# Fitting a minibinder to ribosomal protein uS5

The binder covers an exposed strand edge, together with nearby helices and loops, on small ribosomal subunit protein uS5 from Magnetococcus marinus. This surface mixes backbone groups, hydrophobic patches and charged side chains.

Target sequence: MSQREKKNQEAVYESESEFIEKLVAIKRTAKVVKGGSRFNFSAIVVVGDGKGSVGYGLGKAKEVPEAIRKATDQAQKQMIKVEIKDGRTIFHETIGRFGAGNVVLRPASAGTGIIAGGSMRPIFEAIGISDVLAKSTGTSNPHNLIKATFAALQNISPPKRVAAKRGLAAKNVRIRD

Starting binder, 63 residues: MEIVKLKLSASSWEELYEIIRKIYEIERENPGILIEFEIHIRKSLPTITKENLEKLEEVEKEQ

Modelled complex:
């Protein structure tokens, strides 16, 4: 489906219930000013359709629910599409990096479940992956981990588009078996 | 006024509400303390619903 067609359908049939929306983190910060203090909230949300489309957003507001709504809206506007093997896993091992974050994703057999840290798990649930092994190093910051995970997901190529280089690169990345 | 920074985790919507309520209770009982917090979700929560957001609005009014 072209991006134009998808955009038009969303404008006509937009519904909150079509998406899986997962809260990842909430933060409150404070500023001490004359006469008291002021609070700012932020929220990180992951949104997906359970069919290979997923996005994330960061929302900021004076109240948590508004921060979550803003993050959800942002996530819906910046989604990626990933091809899912058998409706449950990824096609091959992949890596992603962002800042200090390093993420390795490996395919998993049916019934394995999602083996992933807390900030990564919502991504797989929202995108529609039920079996995957995910490992992270370098940072515990949810935002950087999410960005690294998205980078890893964007590197996935299905077998029908196998170029010899891609297949060999995937084998070389599998040093963690 | 003293600023206290907390990093916490939650594994359910109920636990998230309870954590926030406790933080606000501590601030009410200790007017000289101001808490900055970061709550990370350890286990994926059920999808966000209107009811979840309405409950958070209730919790924030207890502030």
């Amino acid at each position: 489906m072209s991006q134009r067609e998808k955009k038009n359908q969303e404008a006509v049939y937009e519904s909150e219930s079509e998406f899986i929306e997962k809260l990842v983190a909430i933060k409150r910060t404070a500023k001490v000013v004359k006469g008291g203090s002021r609070f700012n909230f932020s929220a990180i949300v992951v949104v997906g359709d359970g069919k290979g489309s997923v996005g994330y957003g960061l929302g900021k507001a004076k109240e948590v629910p508004e921060a979550i709504r803003k993050a959800t809206d942002q996530a819906q506007k910046q989604m990626i599409k990933v091809e899912i093997k058998d409706g449950r896993t990824i096609f091959h091992e992949t890596i992603g990096r962002f800042g200090a974050g390093n993420v390795v994703l490996r395919p998993a057999s049916a019934g394995t479940g999602i083996i992933a840290g807390g900030s990564m798990r919502p991504i797989f649930e929202a995108i529609g992956i039920s079996d995957v092994l995910a490992k992270s190093t370098g940072t515990s910051n949810p935002h950087n981990l999410i960005k690294a995970t998205f980078a890893a997901l964007q590197n996935i190529s299905p077998p029908k588009r196998v170029a010899a280089k891609r297949g060999l690169a995937a084998k070389n990345v599998r040093i963690r078996d | 006024m003293e600023i206290v920074k907390l990093k916490l985790s939650a594994s359910s919507w109920e636990e998230l509400y309870e954590i926030i309520r406790k933080i606000y209770e501590i601030e009410r009982e200790n007017p000289g303390i101001l808490i900055e917090f970061e709550i990370h979700i350890r286990k994926s929560l059920p999808t966000i619903t209107k009811e979840n957001l309405e409950k958070l609005e209730e919790v924030e009014k207890e502030q």

Every structure and every effect on binding described here comes from computation, not experiment. Each trial mutates the parent, meaning the best design so far, which stays in place unless a replacement is announced. Target residues are marked as such; all others belong to the binder.

## 1. F37→W + T47→N

Problem: F37 pairs backbones with target R28 and rests against it, while T47 hydrogen-bonds to the backbone of target E21. What is the net effect of F37→W + T47→N?

Solution: Essentially no net effect on binding is predicted. The larger W37 adds contact with target I26, K27 and F41, and N47 meets target I20 and hydrogen-bonds to target K22. L56 and E57 lose contact with target P65, which may offset these gains.

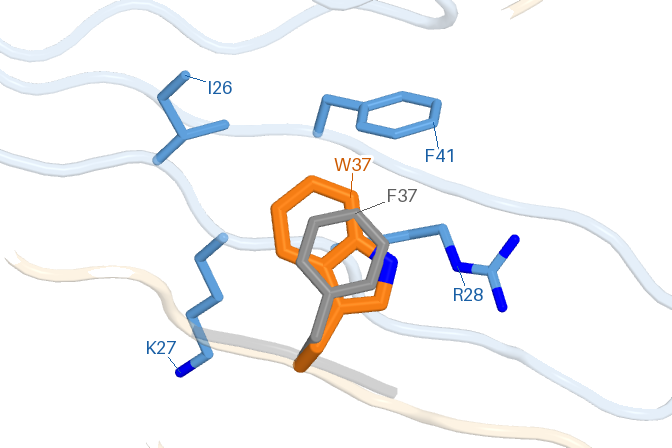
F37→W, with the old side chain gray, the new one orange, and target I26, K27, R28 and F41 blue. Dashes in these pictures mark polar contacts in a single prediction; the text goes by what most predictions agree on, which may be fewer bonds.

## 2. I35→E + T47→Y

Problem: The I35 backbone hydrogen-bonds to target R28, and T47 to the backbone of target E21. In what direction, if any, would I35→E + T47→Y move binding?

Solution: Steeply downward, in the prediction. E35 keeps its backbone bond, while Y47 trades its hydrogen bond for contact with target I20 and K22. Elsewhere, E27 loses its salt bridge to target R28 and W13 leaves target L23, both plausible contributors.

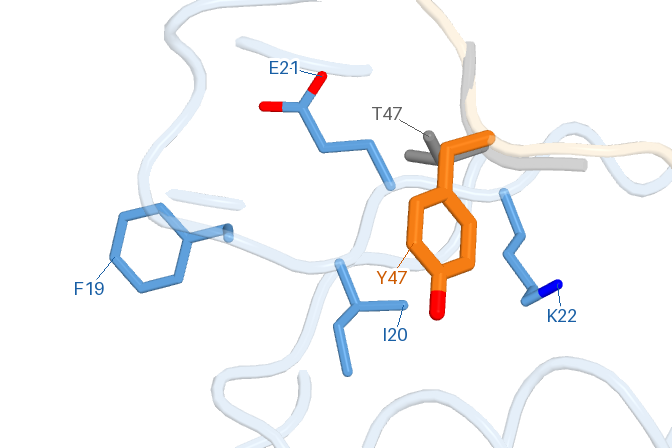
T47→Y beside target F19, I20, E21 and K22.

## 3. E36→L + P46→N

Problem: E36 lies against target T29 and A30, hydrogen-bonding to the latter's backbone. Loop residue P46 only grazes target E21 and K22. Is binding better after E36→L + P46→N, or not?

Solution: It is predicted to be far worse. L36 keeps the packing but cannot make the side-chain hydrogen bond, while N46 gains bonds to target K22 and L23. Losing the bond at 36, or proline's rigidity, may outweigh those additions.

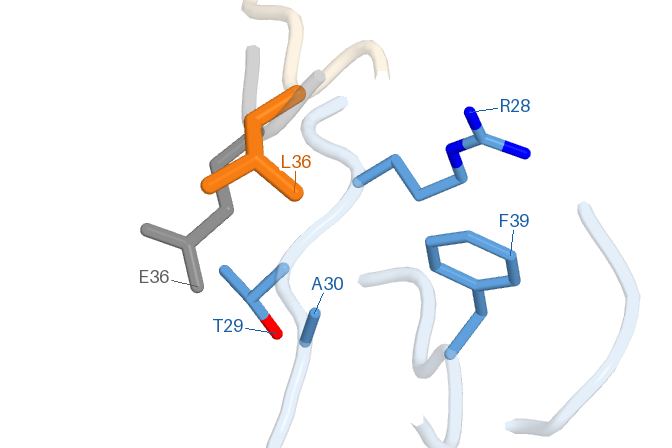
E36→L beside target R28, T29, A30 and F39.

## 4. T47→N + E60→D

Problem: T47 bonds to the backbone of target E21, and E60, in the second helix, touches target V64. Would the T47→N + E60→D variant bind more weakly than the parent, or more strongly?

Solution: More strongly, by prediction, and it becomes the parent. N47 again engages target I20 and K22, the shorter D60 hydrogen-bonds to the backbone of target V64, and Q63 gains a bond to target R28. Since trial 1 includes N47 without a gain, D60 may matter more, but neither is tested alone.

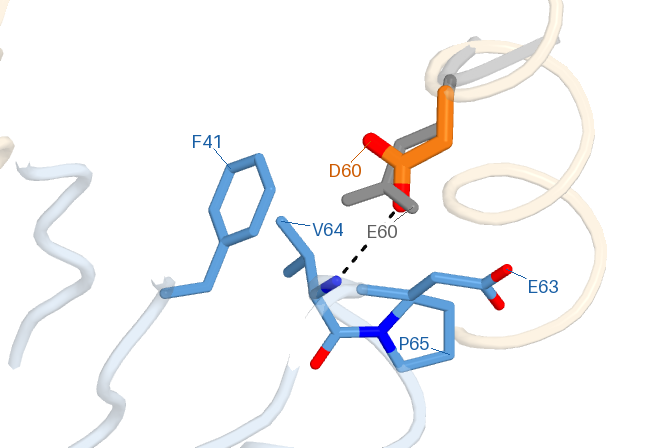
E60→D beside target F41, E63, V64 and P65.

## 5. L16→V + F37→Y + P46→I + I48→D

Problem: L16 touches target I26, F37 lies along target R28, and P46 skims target K22. I48 pairs backbones with target E21 and nestles among target L23, V45 and I68. Is binding enhanced by L16→V + F37→Y + P46→I + I48→D?

Solution: No, predicted binding is greatly diminished. Y37 preserves the old contacts, while V16 and I46 hardly reach the target. D48 loses both pairing and packing, and sits near the like-charged target E21. Putting a charge at this hydrophobic anchor is a likely cause, though it is not isolated.

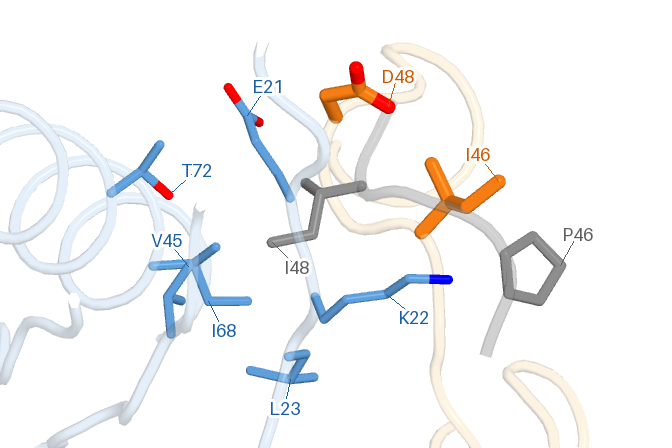
I48→D + P46→I beside target E21, K22, L23, V45 and I68.

## 6. E36→S + I41→N

Problem: E36 contacts target T29 and A30. I41 rests on target L23 and V24, pairing backbones with the latter. What net effect does E36→S + I41→N have?

Solution: A net loss in computed binding. S36 still bonds to the backbone of target A30 but gives up its packing, and polar N41 makes only glancing contacts. D60 also loses its bond to target V64, so the cost may be spread over several sites.

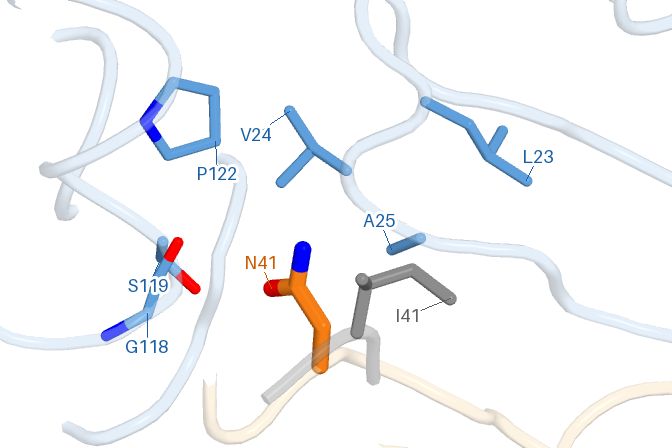
I41→N beside target L23, V24, G118, S119 and P122.

## 7. I41→P + L45→F

Problem: I41 holds target L23 and V24, and the L45 backbone hydrogen-bonds to target K22. Which way, if any, would I41→P + L45→F move binding?

Solution: Downward, as modelled. P41 still touches target V24 but loses the backbone pairing, as fits a residue without an amide hydrogen. F45 keeps its bond and adds contact with target L23. Either the lost pairing or the bulky ring could unsettle this loop.

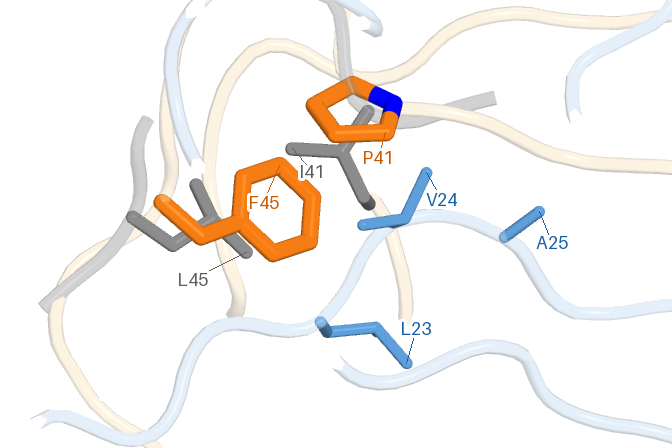
I41→P + L45→F beside target L23, V24 and A25.

## 8. L34→Q + S44→Q + N47→R + Q63→M

Problem: L34 covers target A30, S37 and F39. S44, N47 and Q63 hydrogen-bond to target E125, K22 and R28, respectively. Is binding better after L34→Q + S44→Q + N47→R + Q63→M?

Solution: No, the prediction is much worse. Q34 bonds to target S37 and, like M63, touches target F39, but Q44 disengages and R47 merely brushes target E21. The old hydrogen bonds vanish, along with the L45 backbone bond to target K22, probably a cumulative cost.

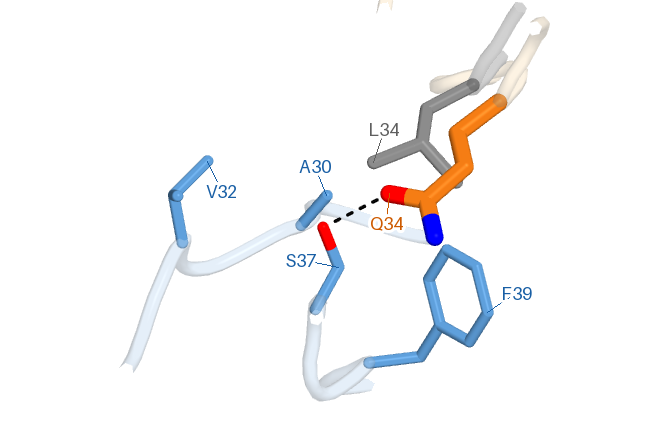
L34→Q beside target A30, V32, S37 and F39.

## 9. M1→H + E27→W

Problem: M1 grazes target V32 and S37, while E27, in the first helix, forms a salt bridge with target R28. Would M1→H + E27→W make binding weaker or stronger?

Solution: Much weaker, by computation. H1 meets target V32 and W27 meets target F39, while L34 loses contact with target S37 and F39. As in trial 2, the salt bridge disappears, suggesting that charge pairing suits this site better than aromatic bulk.

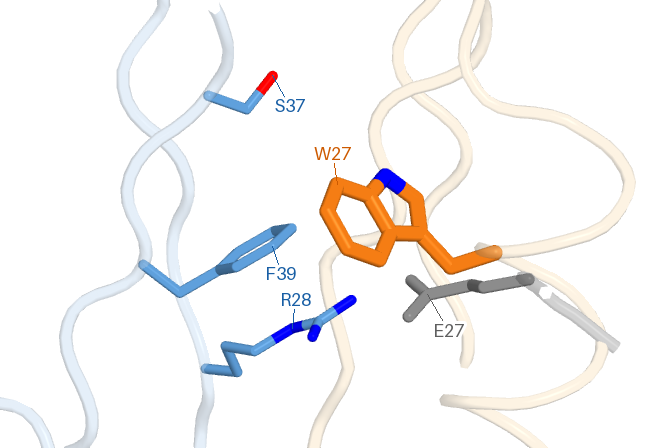
E27→W beside target R28, S37 and F39.

## 10. E38→Q + I39→F

Problem: E38 leans on target K27, and I39 pairs backbones with target I26. Does E38→Q + I39→F enhance binding?

Solution: No, predicted binding is essentially unaltered. Q38 and F39 retain those contacts, which apparently need neither the charge at 38 nor isoleucine's shape at 39.

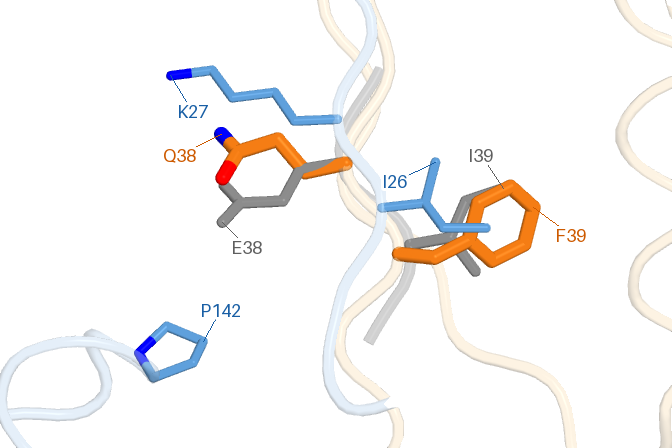
I39→F + E38→Q beside target I26, K27 and P142.

## 11. F37→W + K50→E

Problem: F37 lies along target R28, while K50, in the second helix, has no lasting target contact. What is the net effect of F37→W + K50→E?

Solution: A slight net gain in predicted binding, making this the parent. W37 again spreads onto target I26, K27 and F41, and E50 forms a salt bridge with target R69. Trial 1 shows no gain with W37, so the charge reversal is an appealing explanation, although the mutations may act together.

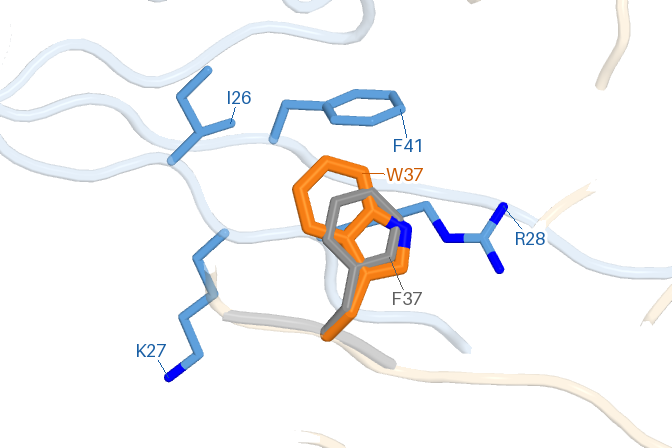
F37→W beside target I26, K27, R28 and F41.

## 12. L34→I + H40→I

Problem: L34 contacts target A30, S37 and F39, and H40 rests on target P142. In what direction, if any, would L34→I + H40→I shift binding?

Solution: Computed binding stays about where it is. I34 keeps only target F39, and I40 still meets target P142. Both sites appear to accept a branched hydrophobic side chain.

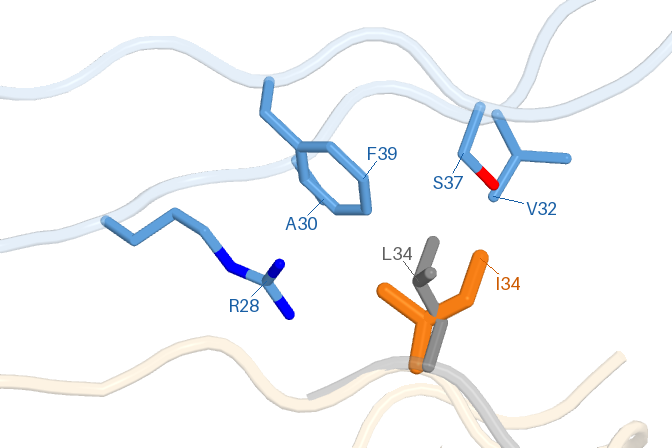
L34→I beside target R28, A30, V32, S37 and F39.

## 13. K22→R + L34→I + H40→I + I41→P

Problem: The binder's K22 has no stable target contact. L34 covers target A30, S37 and F39, H40 meets target P142, and I41 holds target L23 and V24. Is binding better after K22→R + L34→I + H40→I + I41→P, or not?

Solution: Slightly better in the prediction, and this variant becomes the parent. R22 stays unengaged, I34 touches target S37 and F39, and I40 keeps target P142. P41 loses the backbone pairing and only skims the surface. The contacts do not explain the gain, but proline at 41, part of the loss in trial 7, is tolerated here.

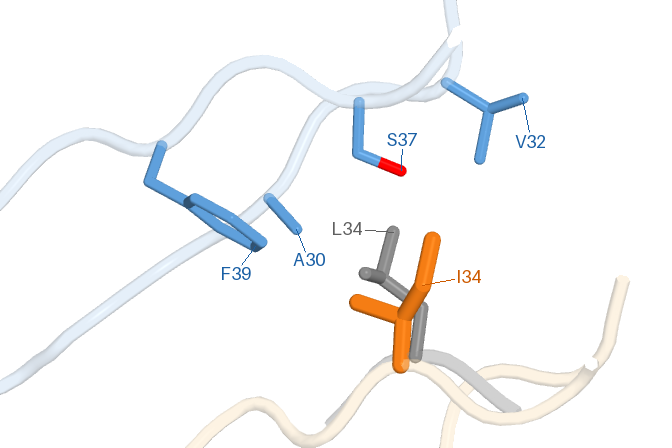
L34→I beside target A30, V32, S37 and F39.

## 14. E15→D + K43→V + N52→H + V59→T

Problem: E15, K43, N52 and V59 all lack persistent target contacts. Would E15→D + K43→V + N52→H + V59→T weaken binding or strengthen it?

Solution: Probably neither; the predictions are roughly equal. The new side chains also stay off the target, which likely explains the result, although D60 and Q63 lose their hydrogen bonds.

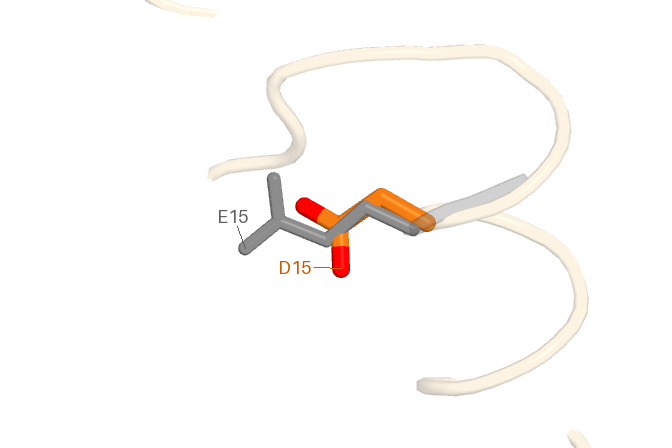
E15→D, with no target residue close enough to be drawn.

## 15. M1→P + R42→E

Problem: M1 has no settled target contact, and R42 just brushes target G118. Is binding enhanced by M1→P + R42→E?

Solution: No, modelled binding is about the same. P1 touches target V32, while E42 grazes target G118 and R121. Position 42 seems too loosely engaged for its charge to matter much.

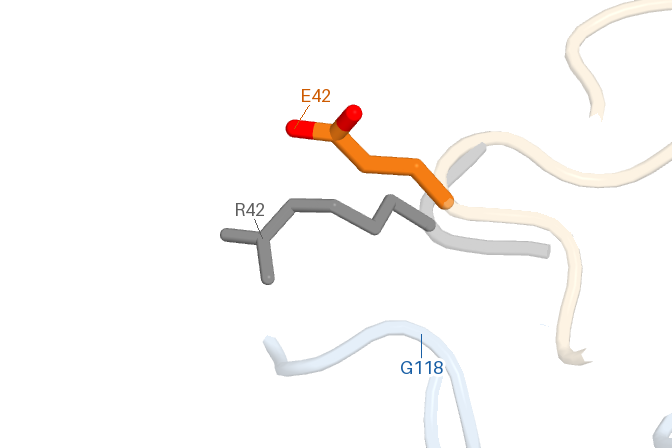
R42→E beside target G118.

## 16. W37→Y + I40→Y + P46→I + N47→K

Problem: W37 spans target I26, R28 and F41, and I40 meets target P142. P46 skims target K22, and N47 touches target I20. What net effect follows from W37→Y + I40→Y + P46→I + N47→K?

Solution: A large net loss is predicted. Y37 keeps only target R28, Y40 adds target A25, and I46 and K47 hardly engage. L45 and I48 lose their backbone bonds to target K22 and E21, respectively, pointing to a disturbed loop.

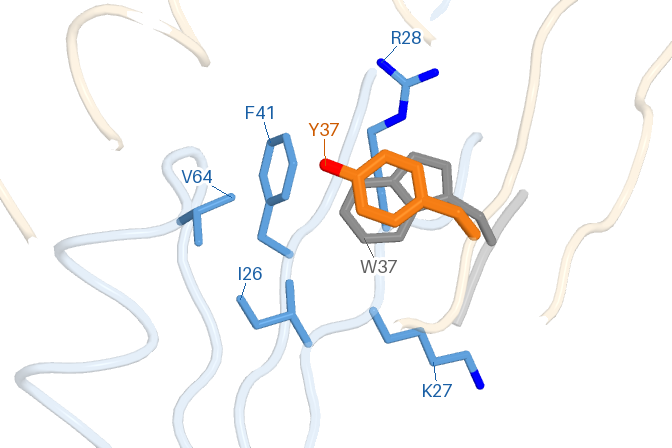
W37→Y beside target I26, K27, R28, F41 and V64.

## 17. I3→K + L16→M + E36→S + W37→Y

Problem: I3 grazes target V32, and L16 touches target I26. E36 contacts target T29 and A30, and W37 spans target I26, R28 and F41. Which way, if any, would I3→K + L16→M + E36→S + W37→Y move binding?

Solution: Predicted binding holds roughly steady. K3 touches target V32 and, like S36, bonds to the backbone of target A30. M16 retains target I26, and Y37 retains target R28. Unless K3 is compensating, this suggests that S36 and Y37 are not the main causes of the earlier losses.

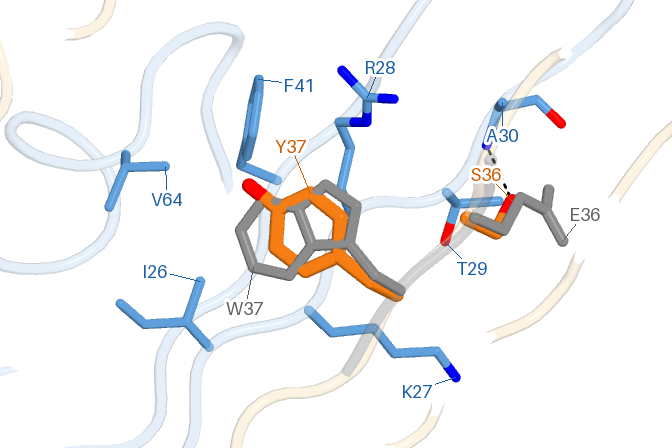
W37→Y + E36→S beside target I26, R28, T29, A30 and F41.

## The resulting design

The best design comes from trial 13 and is predicted to bind far better than the start, with a confidently modelled interface. It carries K22→R + L34→I + F37→W + H40→I + I41→P + T47→N + K50→E + E60→D.

Final sequence: MEIVKLKLSASSWEELYEIIRRIYEIERENPGIIIEWEIIPRKSLPNITEENLEKLEEVDKEQ

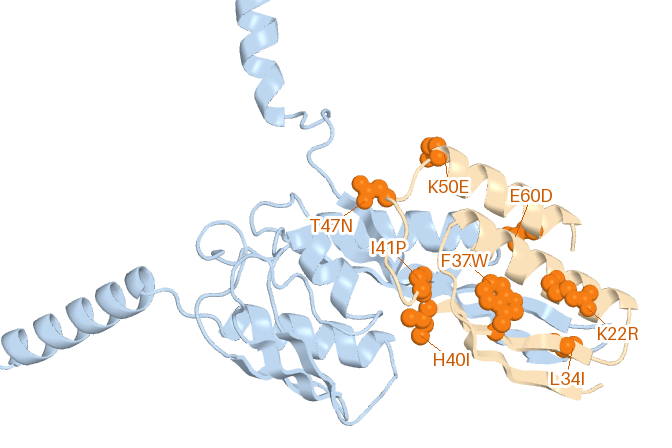
The final complex, with the target pale blue, the binder pale orange, and side chains that differ from the start as orange spheres.

## What this target wants

The predictions favor a binder that pairs backbones with target R28, I26 and E21 through positions 37, 39 and 48. Hydrophobic side chains support that pairing: leucine or isoleucine at 34, an aromatic ring at 37, and isoleucine at 48 against target L23, V45 and I68.

Around this core, they favor glutamates at 27 and 50 facing target R28 and R69, a side chain at 36 that can hydrogen-bond to the backbone of target A30, and aspartate at 60 near target V64. In the loop, they favor S44, P46 and N47.

The changes to avoid are those that accompany large predicted losses: breaking the E27 salt bridge, putting aspartate at 48, replacing P46, or placing tyrosine, arginine or lysine at 47. Because every trial combines mutations, these preferences for single positions remain inferences.